A minibinder series against phosphoserine phosphatase

A tryptophan, set in a strand among aliphatic side chains, is the most distinctive residue of this site on phosphoserine phosphatase from Pseudomonadota. The site also takes in a serine-rich strand and a stretch of helix and loop where a leucine sits among arginines and aspartates. All structures and outcomes here were predicted by a model, not measured, and real binding may differ.

Target sequence: MIIEIGIQVASEYRPDLSDVMRDRYAFAYHITIQNRSPETVTLRRRHWDITDAHGKRQTVEGAGVVGEQPRLLPGQIFEYSSSVILDAPWGEMSGRYLFEIADGSQAWAPIEPFSLKAEFTLQ

Starting binder, 63 residues: DELVAVSDLTLEEIARLLAHGRFEGDTIRFKAKNGERTVTEASFEAMMDEYYELYRANPEAFI

In the starting model, the binder's first helix met target Ser81 and Ser82, its second helix lay against Leu17, Arg24 and Ile85, and its C-terminal loop reached Arg46 and the tryptophan, Trp48. Each candidate was made from, and compared with, the best design so far, called the parent.

For Met48Lys, the predicted binding outlook was strongly positive. The methionine, on the binder's second helix, had only grazed target Leu17 and Arg24, whereas the lysine lay against target Asp19. A flexible, positively charged side chain probably suited that acidic loop residue better than a hydrophobic one. This candidate became the parent.

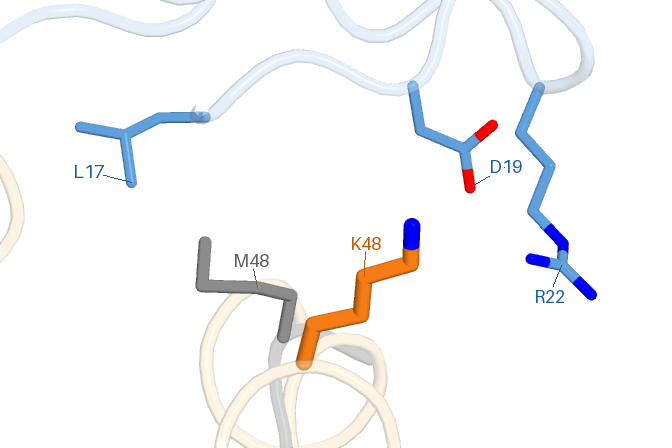
Met48Lys, with the old side chain in gray, the new one in orange, and target Leu17, Asp19 and Arg22 in blue. Here and below, any dashes link polar atoms that lie close in one sampled model; the description keeps to bonds found in a majority of the models.

Leu18Glu had a very unfavorable computed effect on binding. The leucine, on the first helix, had been in light contact with target Arg14, Leu17, Ser83 and Ile85, and with glutamate the binder could not be placed reliably. A charge beside those hydrophobic side chains was presumably costly. The parent was kept.

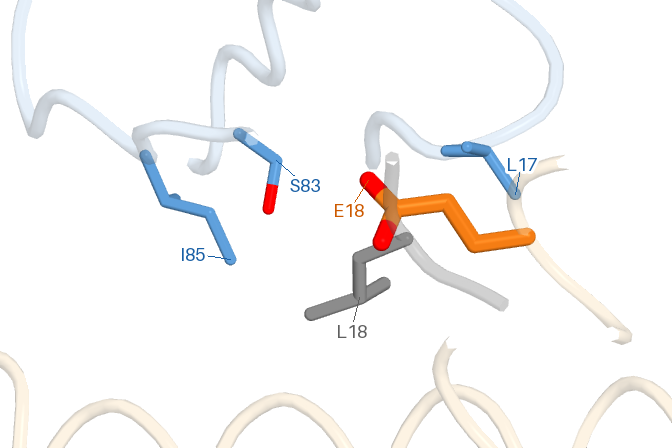
Leu18Glu beside target Leu17, Ser83 and Ile85.

With Arg22Lys+Phe62Met in place, the binder was predicted to bind far worse. Binder Arg22, on the first strand, had formed a salt bridge with target Glu12, and Phe62, in the terminal loop, a backbone hydrogen bond to target Ser82. Both mutations look conservative, but the candidate gave no dependable complex, and their effects could not be separated. Neither was retained.

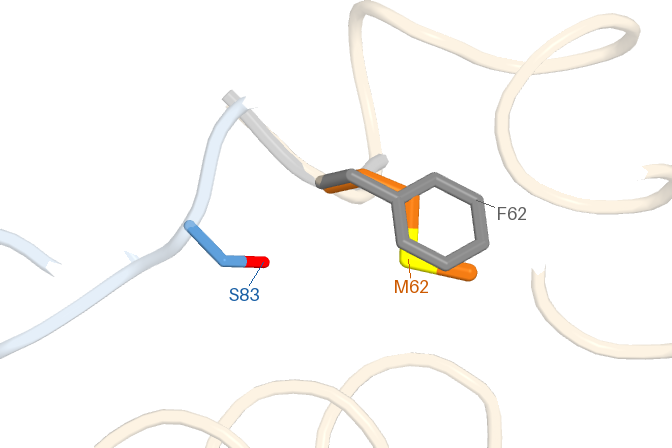
Phe62Met with target Ser83.

The modelled binding outlook for Arg22Tyr was about neutral. The tyrosine gave up the salt bridge to target Glu12 and only brushed target Arg14, but it also removed a positive charge from beside that arginine. The lost attraction and the relieved repulsion may have roughly cancelled. The parent stayed.

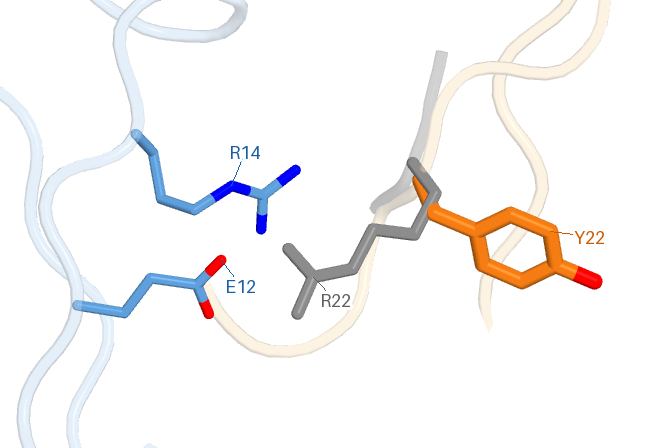
Arg22Tyr near target Glu12 and Arg14.

Arg22Tyr+Tyr52Glu was predicted to be very unfavorable for binding and was dropped. On the second helix, Glu52 kept the tyrosine's contacts with target Arg24 and Ile85 and added a salt bridge to Arg24. However, the binder shifted toward target Val66 and Glu68, and its Gly21, Tyr22 and Phe23 lost their hold around target Arg14, Asp16 and Leu17. Since Arg22Tyr alone had been neutral, Tyr52Glu was the likely cause, perhaps because a salt bridge could not replace the ring's broad surface.

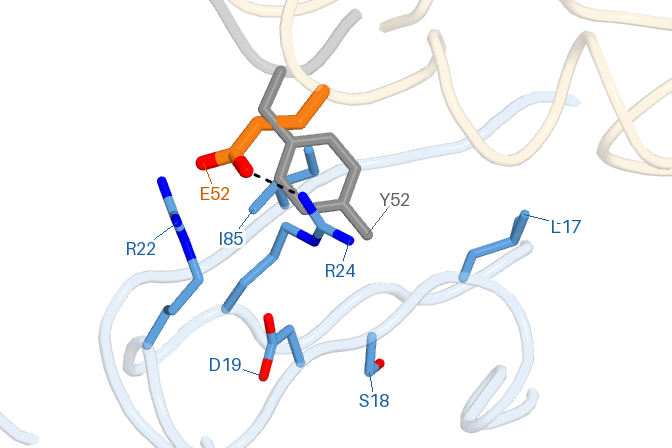
Tyr52Glu among target Leu17, Ser18, Asp19, Arg22, Arg24 and Ile85.

Carrying Tyr55Ile, the binder was expected to bind worse. This second-helix tyrosine had rested on target Val84 and Ile85 and made a hydrogen bond to the Ile85 backbone. Isoleucine kept only the packing against Ile85, which suggested that the ring's reach, its hydroxyl or both were useful. The tyrosine stayed.

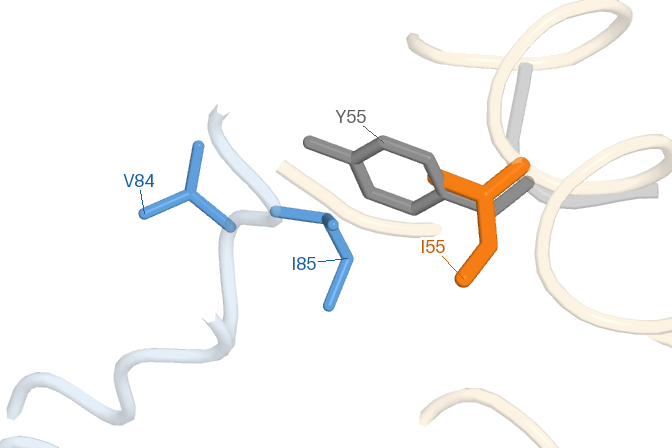
Tyr55Ile against target Val84 and Ile85.

For Phe44Asp+Tyr52Phe, the computed binding outlook was strongly negative. Phe44, also on the second helix, had covered target Leu17, while aspartate found no lasting partner. Phe52 still met target Arg24 and Ile85, and binder Arg16 gained a salt bridge to target Glu68. Uncovering the leucine was a plausible explanation, though a cost from losing the tyrosine hydroxyl could not be excluded. The pair was set aside.

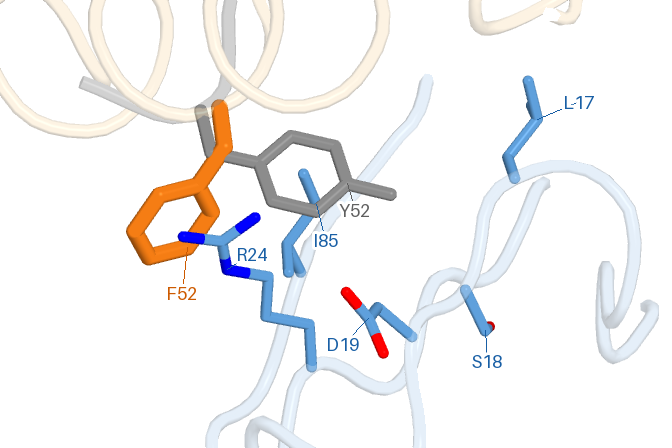
Tyr52Phe with target Leu17, Ser18, Asp19, Arg24 and Ile85.

Ala19Leu had a very unfavorable predicted effect on binding and was not kept. The first-helix alanine had sat against target Ser81 and Ser82. Leucine contacted Ser82 and Ala28, and its backbone bonded to target Arg14. Binder Lys48 and Tyr51 gained contacts, but His20, Gly21 and Phe23 lost theirs with target Ser81, Arg14 and Asp16, respectively. The extra bulk seemed to reseat this part of the binder.

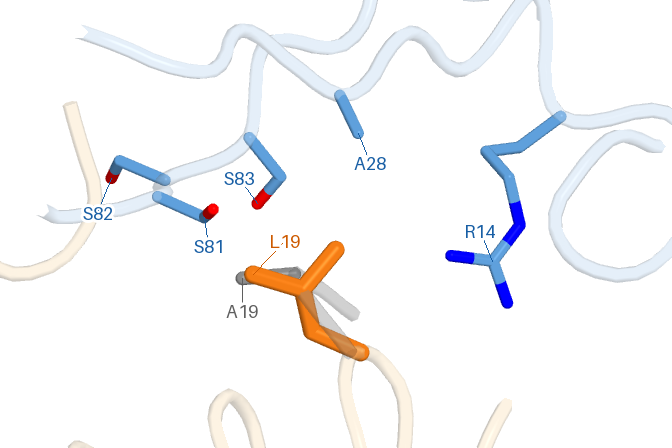
Ala19Leu amid target Arg14, Ala28, Ser81, Ser82 and Ser83.

With Glu60Gln+Phe62Ile, the binder was modelled as binding far worse. These terminal-loop residues had made backbone hydrogen bonds to target Arg46 and Ser82, respectively. Such bonds need no particular side chain, and the candidate's placement was uncertain, so the contacts did not explain the loss. The parent was unchanged.

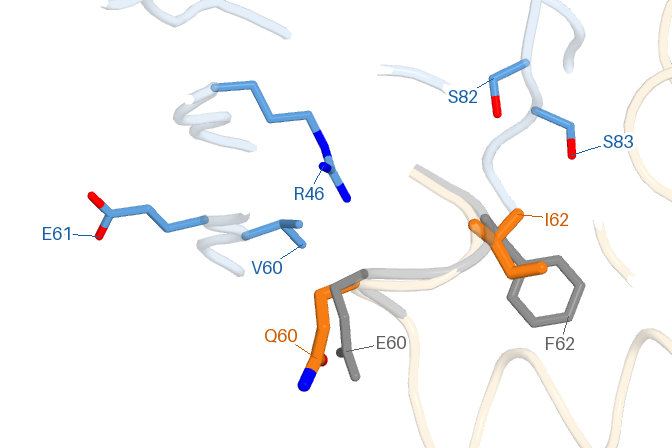
Glu60Gln+Phe62Ile with target Arg46, Val60, Glu61, Ser82 and Ser83.

The predicted binding outlook for Arg22Pro was strongly negative, and no trustworthy complex emerged. Tyrosine had already shown that the salt bridge to target Glu12 could be spared. More likely, proline, with its constrained backbone and missing amide hydrogen, distorted the binder's first strand. The arginine remained.

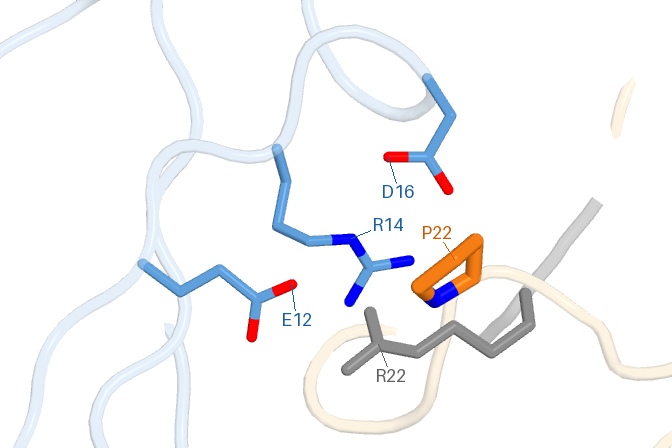
Arg22Pro near target Glu12, Arg14 and Asp16.

His20Glu had a favorable computed effect on binding. At the end of the first helix, the histidine had leaned on target Ser81. Glutamate only skimmed Ser81 and Arg14, while binder Arg16 gained a hydrogen bond to the Ser81 backbone. A negative charge near target Arg14 may have helped, although no salt bridge appeared. The mutation joined Met48Lys in the parent.

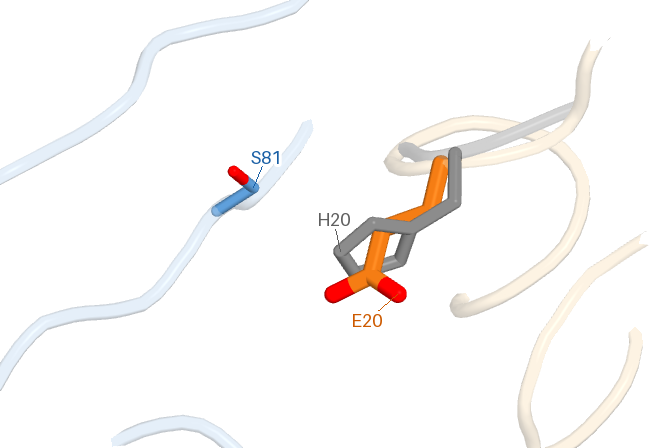
His20Glu beside target Ser81.

With Arg16Glu in place, the binder was predicted to bind about as well as before. The first-helix arginine had touched target Val66 and bonded to the Ser81 backbone, and glutamate made no persistent contact. Those interactions apparently counted for little, which also made that hydrogen bond a doubtful explanation for the preceding gain. The parent kept its arginine.

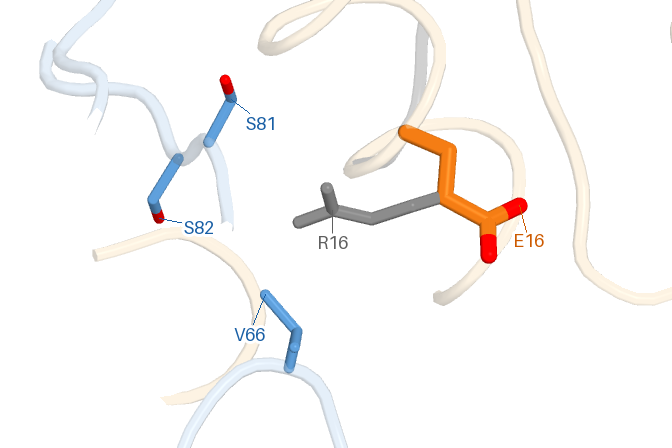
Arg16Glu with target Val66, Ser81 and Ser82.

For Arg22Pro+Tyr55Val, the modelled binding outlook was strongly negative. Proline made only glancing contact with target Glu12, Arg14 and Asp16. Valine still touched target Ile85 but lost Val84 and the hydrogen bond to the backbone, and binder Arg16 let go of target Ser81. Given the earlier results for Arg22Pro and Tyr55Ile, both mutations may have contributed. Neither went forward.

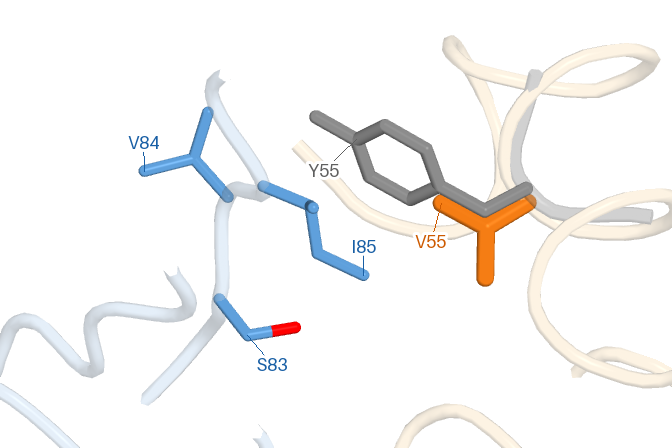
Tyr55Val against target Ser83, Val84 and Ile85.

Thr40Pro+Ile63Val was predicted to be favorable for binding. Position 40, in the binder's third strand, had no stable target contact before or after. At the C-terminus, valine kept the backbone hydrogen bond to target Arg46 and the packing against Trp48 and Val60, but no longer reached Ile50. The contacts offered no clear reason for the gain. Proline might have stiffened the binder, or valine might have fitted more easily. Both entered the parent.

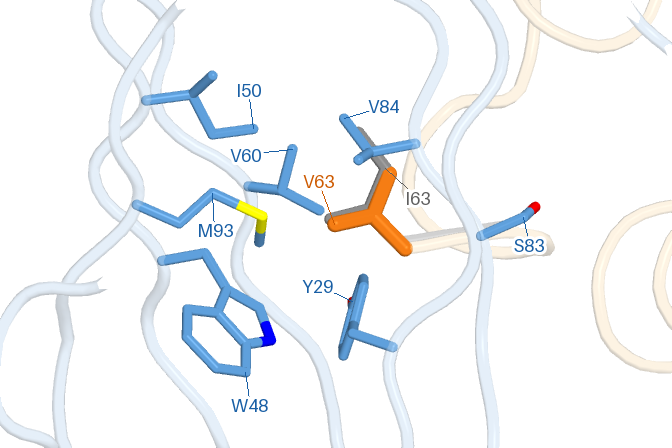
Ile63Val among target Tyr29, Trp48, Ile50, Val60, Val84 and Met93.

With Leu18Phe, the binder was expected to bind better. In the parent, the leucine rested on target Leu17 alone, whereas the phenyl ring also reached Ala26 and Ile85, probably filling this hydrophobic patch more completely. Binder Tyr52 gained a hydrogen bond to the target Asp19 backbone, and binder Asp49 settled against target Arg22 while losing its salt bridge to Arg24. This candidate became the parent.

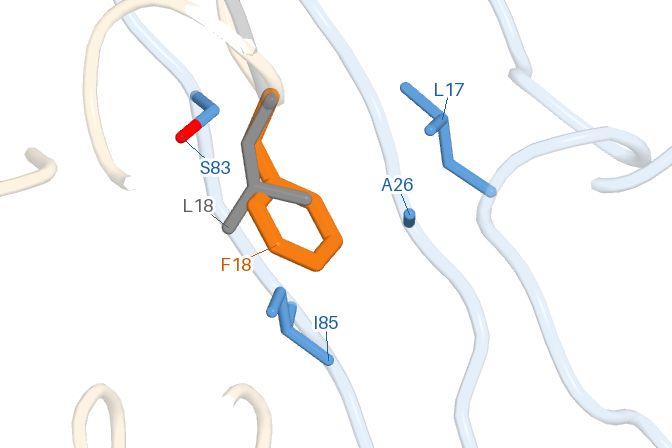
Leu18Phe with target Leu17, Ala26, Ser83 and Ile85.

The computed binding outlook for Phe18Trp was strongly negative. The indole contacted target Leu17, Ser83 and Ile85 but not Ala26. Binder Lys48 traded its salt bridge with target Asp19 for contacts along Asp16, Leu17 and Ser18, and binder Arg16 lost its bond to target Ser81. The larger ring was probably too big to seat without displacing its neighbours, and phenylalanine stayed.

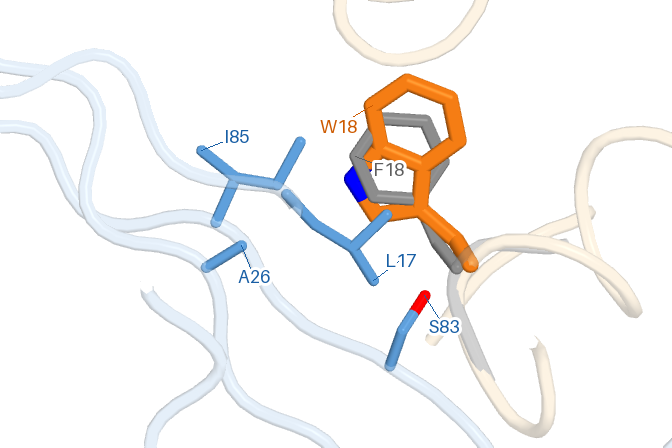
Phe18Trp with target Leu17, Ala26, Ser83 and Ile85.

Phe44Tyr+Glu60Pro had a very unfavorable predicted effect on binding and was discarded. In the parent, Phe44 lay on target Leu17 and the Glu60 backbone bonded to target Arg46, but the model found no convincing placement for this candidate. A hydroxyl beside the leucine or a proline constraining the terminal loop could each have been responsible.

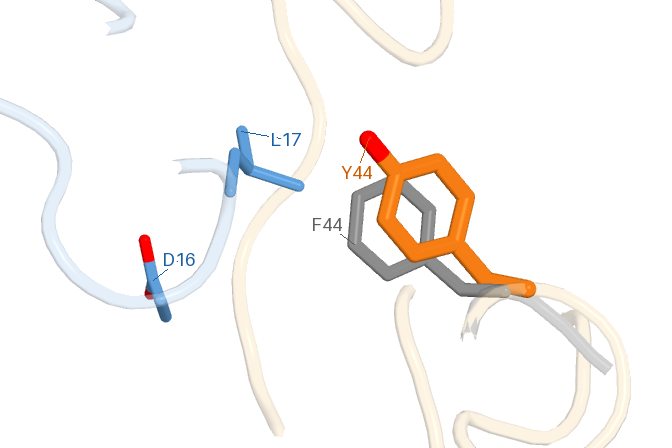
Phe44Tyr, overlaid on the parent's pose, with target Asp16 and Leu17.

With Gly21Asp in place, the binder was modelled as binding far worse. The glycine, in the loop after the first helix, had made a backbone hydrogen bond to target Arg14, which aspartate hardly touched despite its opposite charge. The helix gained contacts at target Val66 and Gly67, while binder Phe18 came away from target Ala26 and Ile85. This turn may need a backbone shape that glycine adopts most easily. The parent stood.

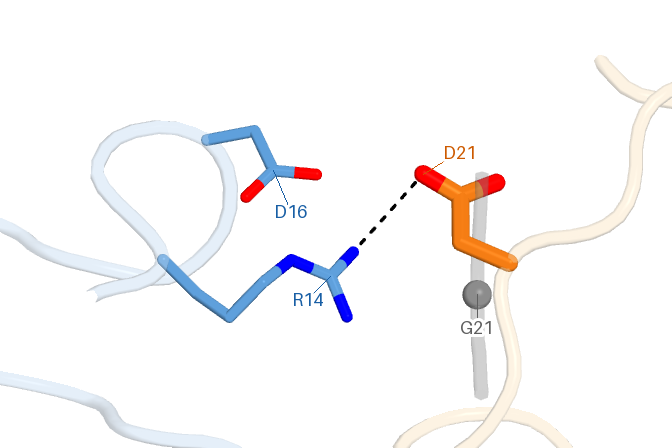
Gly21Asp near target Arg14 and Asp16.

For Phe18Ala, the predicted binding outlook was strongly negative. Alanine made a backbone hydrogen bond to target Arg14 but lost the ring's packing against Leu17, Ala26 and Ile85. Other contacts rearranged, with binder Lys48 moving from target Asp19 to Leu17, and binder Arg16 and Glu20 leaving target Ser81. A methyl group was presumably too small for the patch, and the mutation was not kept.

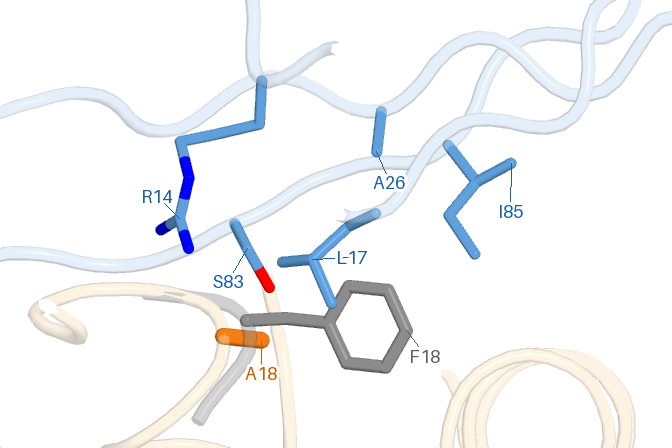
Phe18Ala with target Arg14, Leu17, Ala26, Ser83 and Ile85.

The best design in the series carried Leu18Phe+His20Glu+Thr40Pro+Met48Lys+Ile63Val. It was predicted to bind far better than the start, and its interface was modelled with confidence.

Final binder: DELVAVSDLTLEEIARLFAEGRFEGDTIRFKAKNGERTVPEASFEAMKDEYYELYRANPEAFV

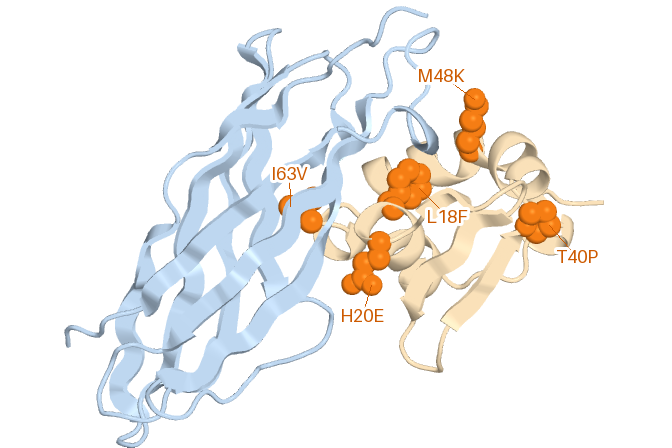
The final complex, with the target in pale blue, the binder in pale orange and the side chains that differ from the start as orange spheres.

Overall, the predictions favored aromatic cover over target Leu17 and Ile85. At binder position 18, phenylalanine outranked leucine, while tryptophan, alanine and glutamate all fared far worse than their parents. Binder Phe23 and Phe44 also covered Leu17, and Tyr52 and Tyr55 combined packing on Ile85 with hydrogen bonds to the target backbone. Around this core, the models preferred lysine at binder position 48, facing target Asp19, and a small alanine, a glutamate and a glycine at positions 19 to 21. The terminal loop held target Arg46 and Ser83 through its backbone and set a compact valine against Trp48, although that valine was tested only together with Pro40.

The predictions argued against bulk at binder position 19, aspartate at 21, proline at 22, and an aliphatic replacement for Tyr55. Acidic residues in place of Phe44 or Tyr52, and changes at Glu60 or Phe62, also looked risky, though they were seen only in double mutants. Binder Arg16 and Arg22 offered the most freedom, accepting glutamate and tyrosine, respectively, with little change in predicted binding.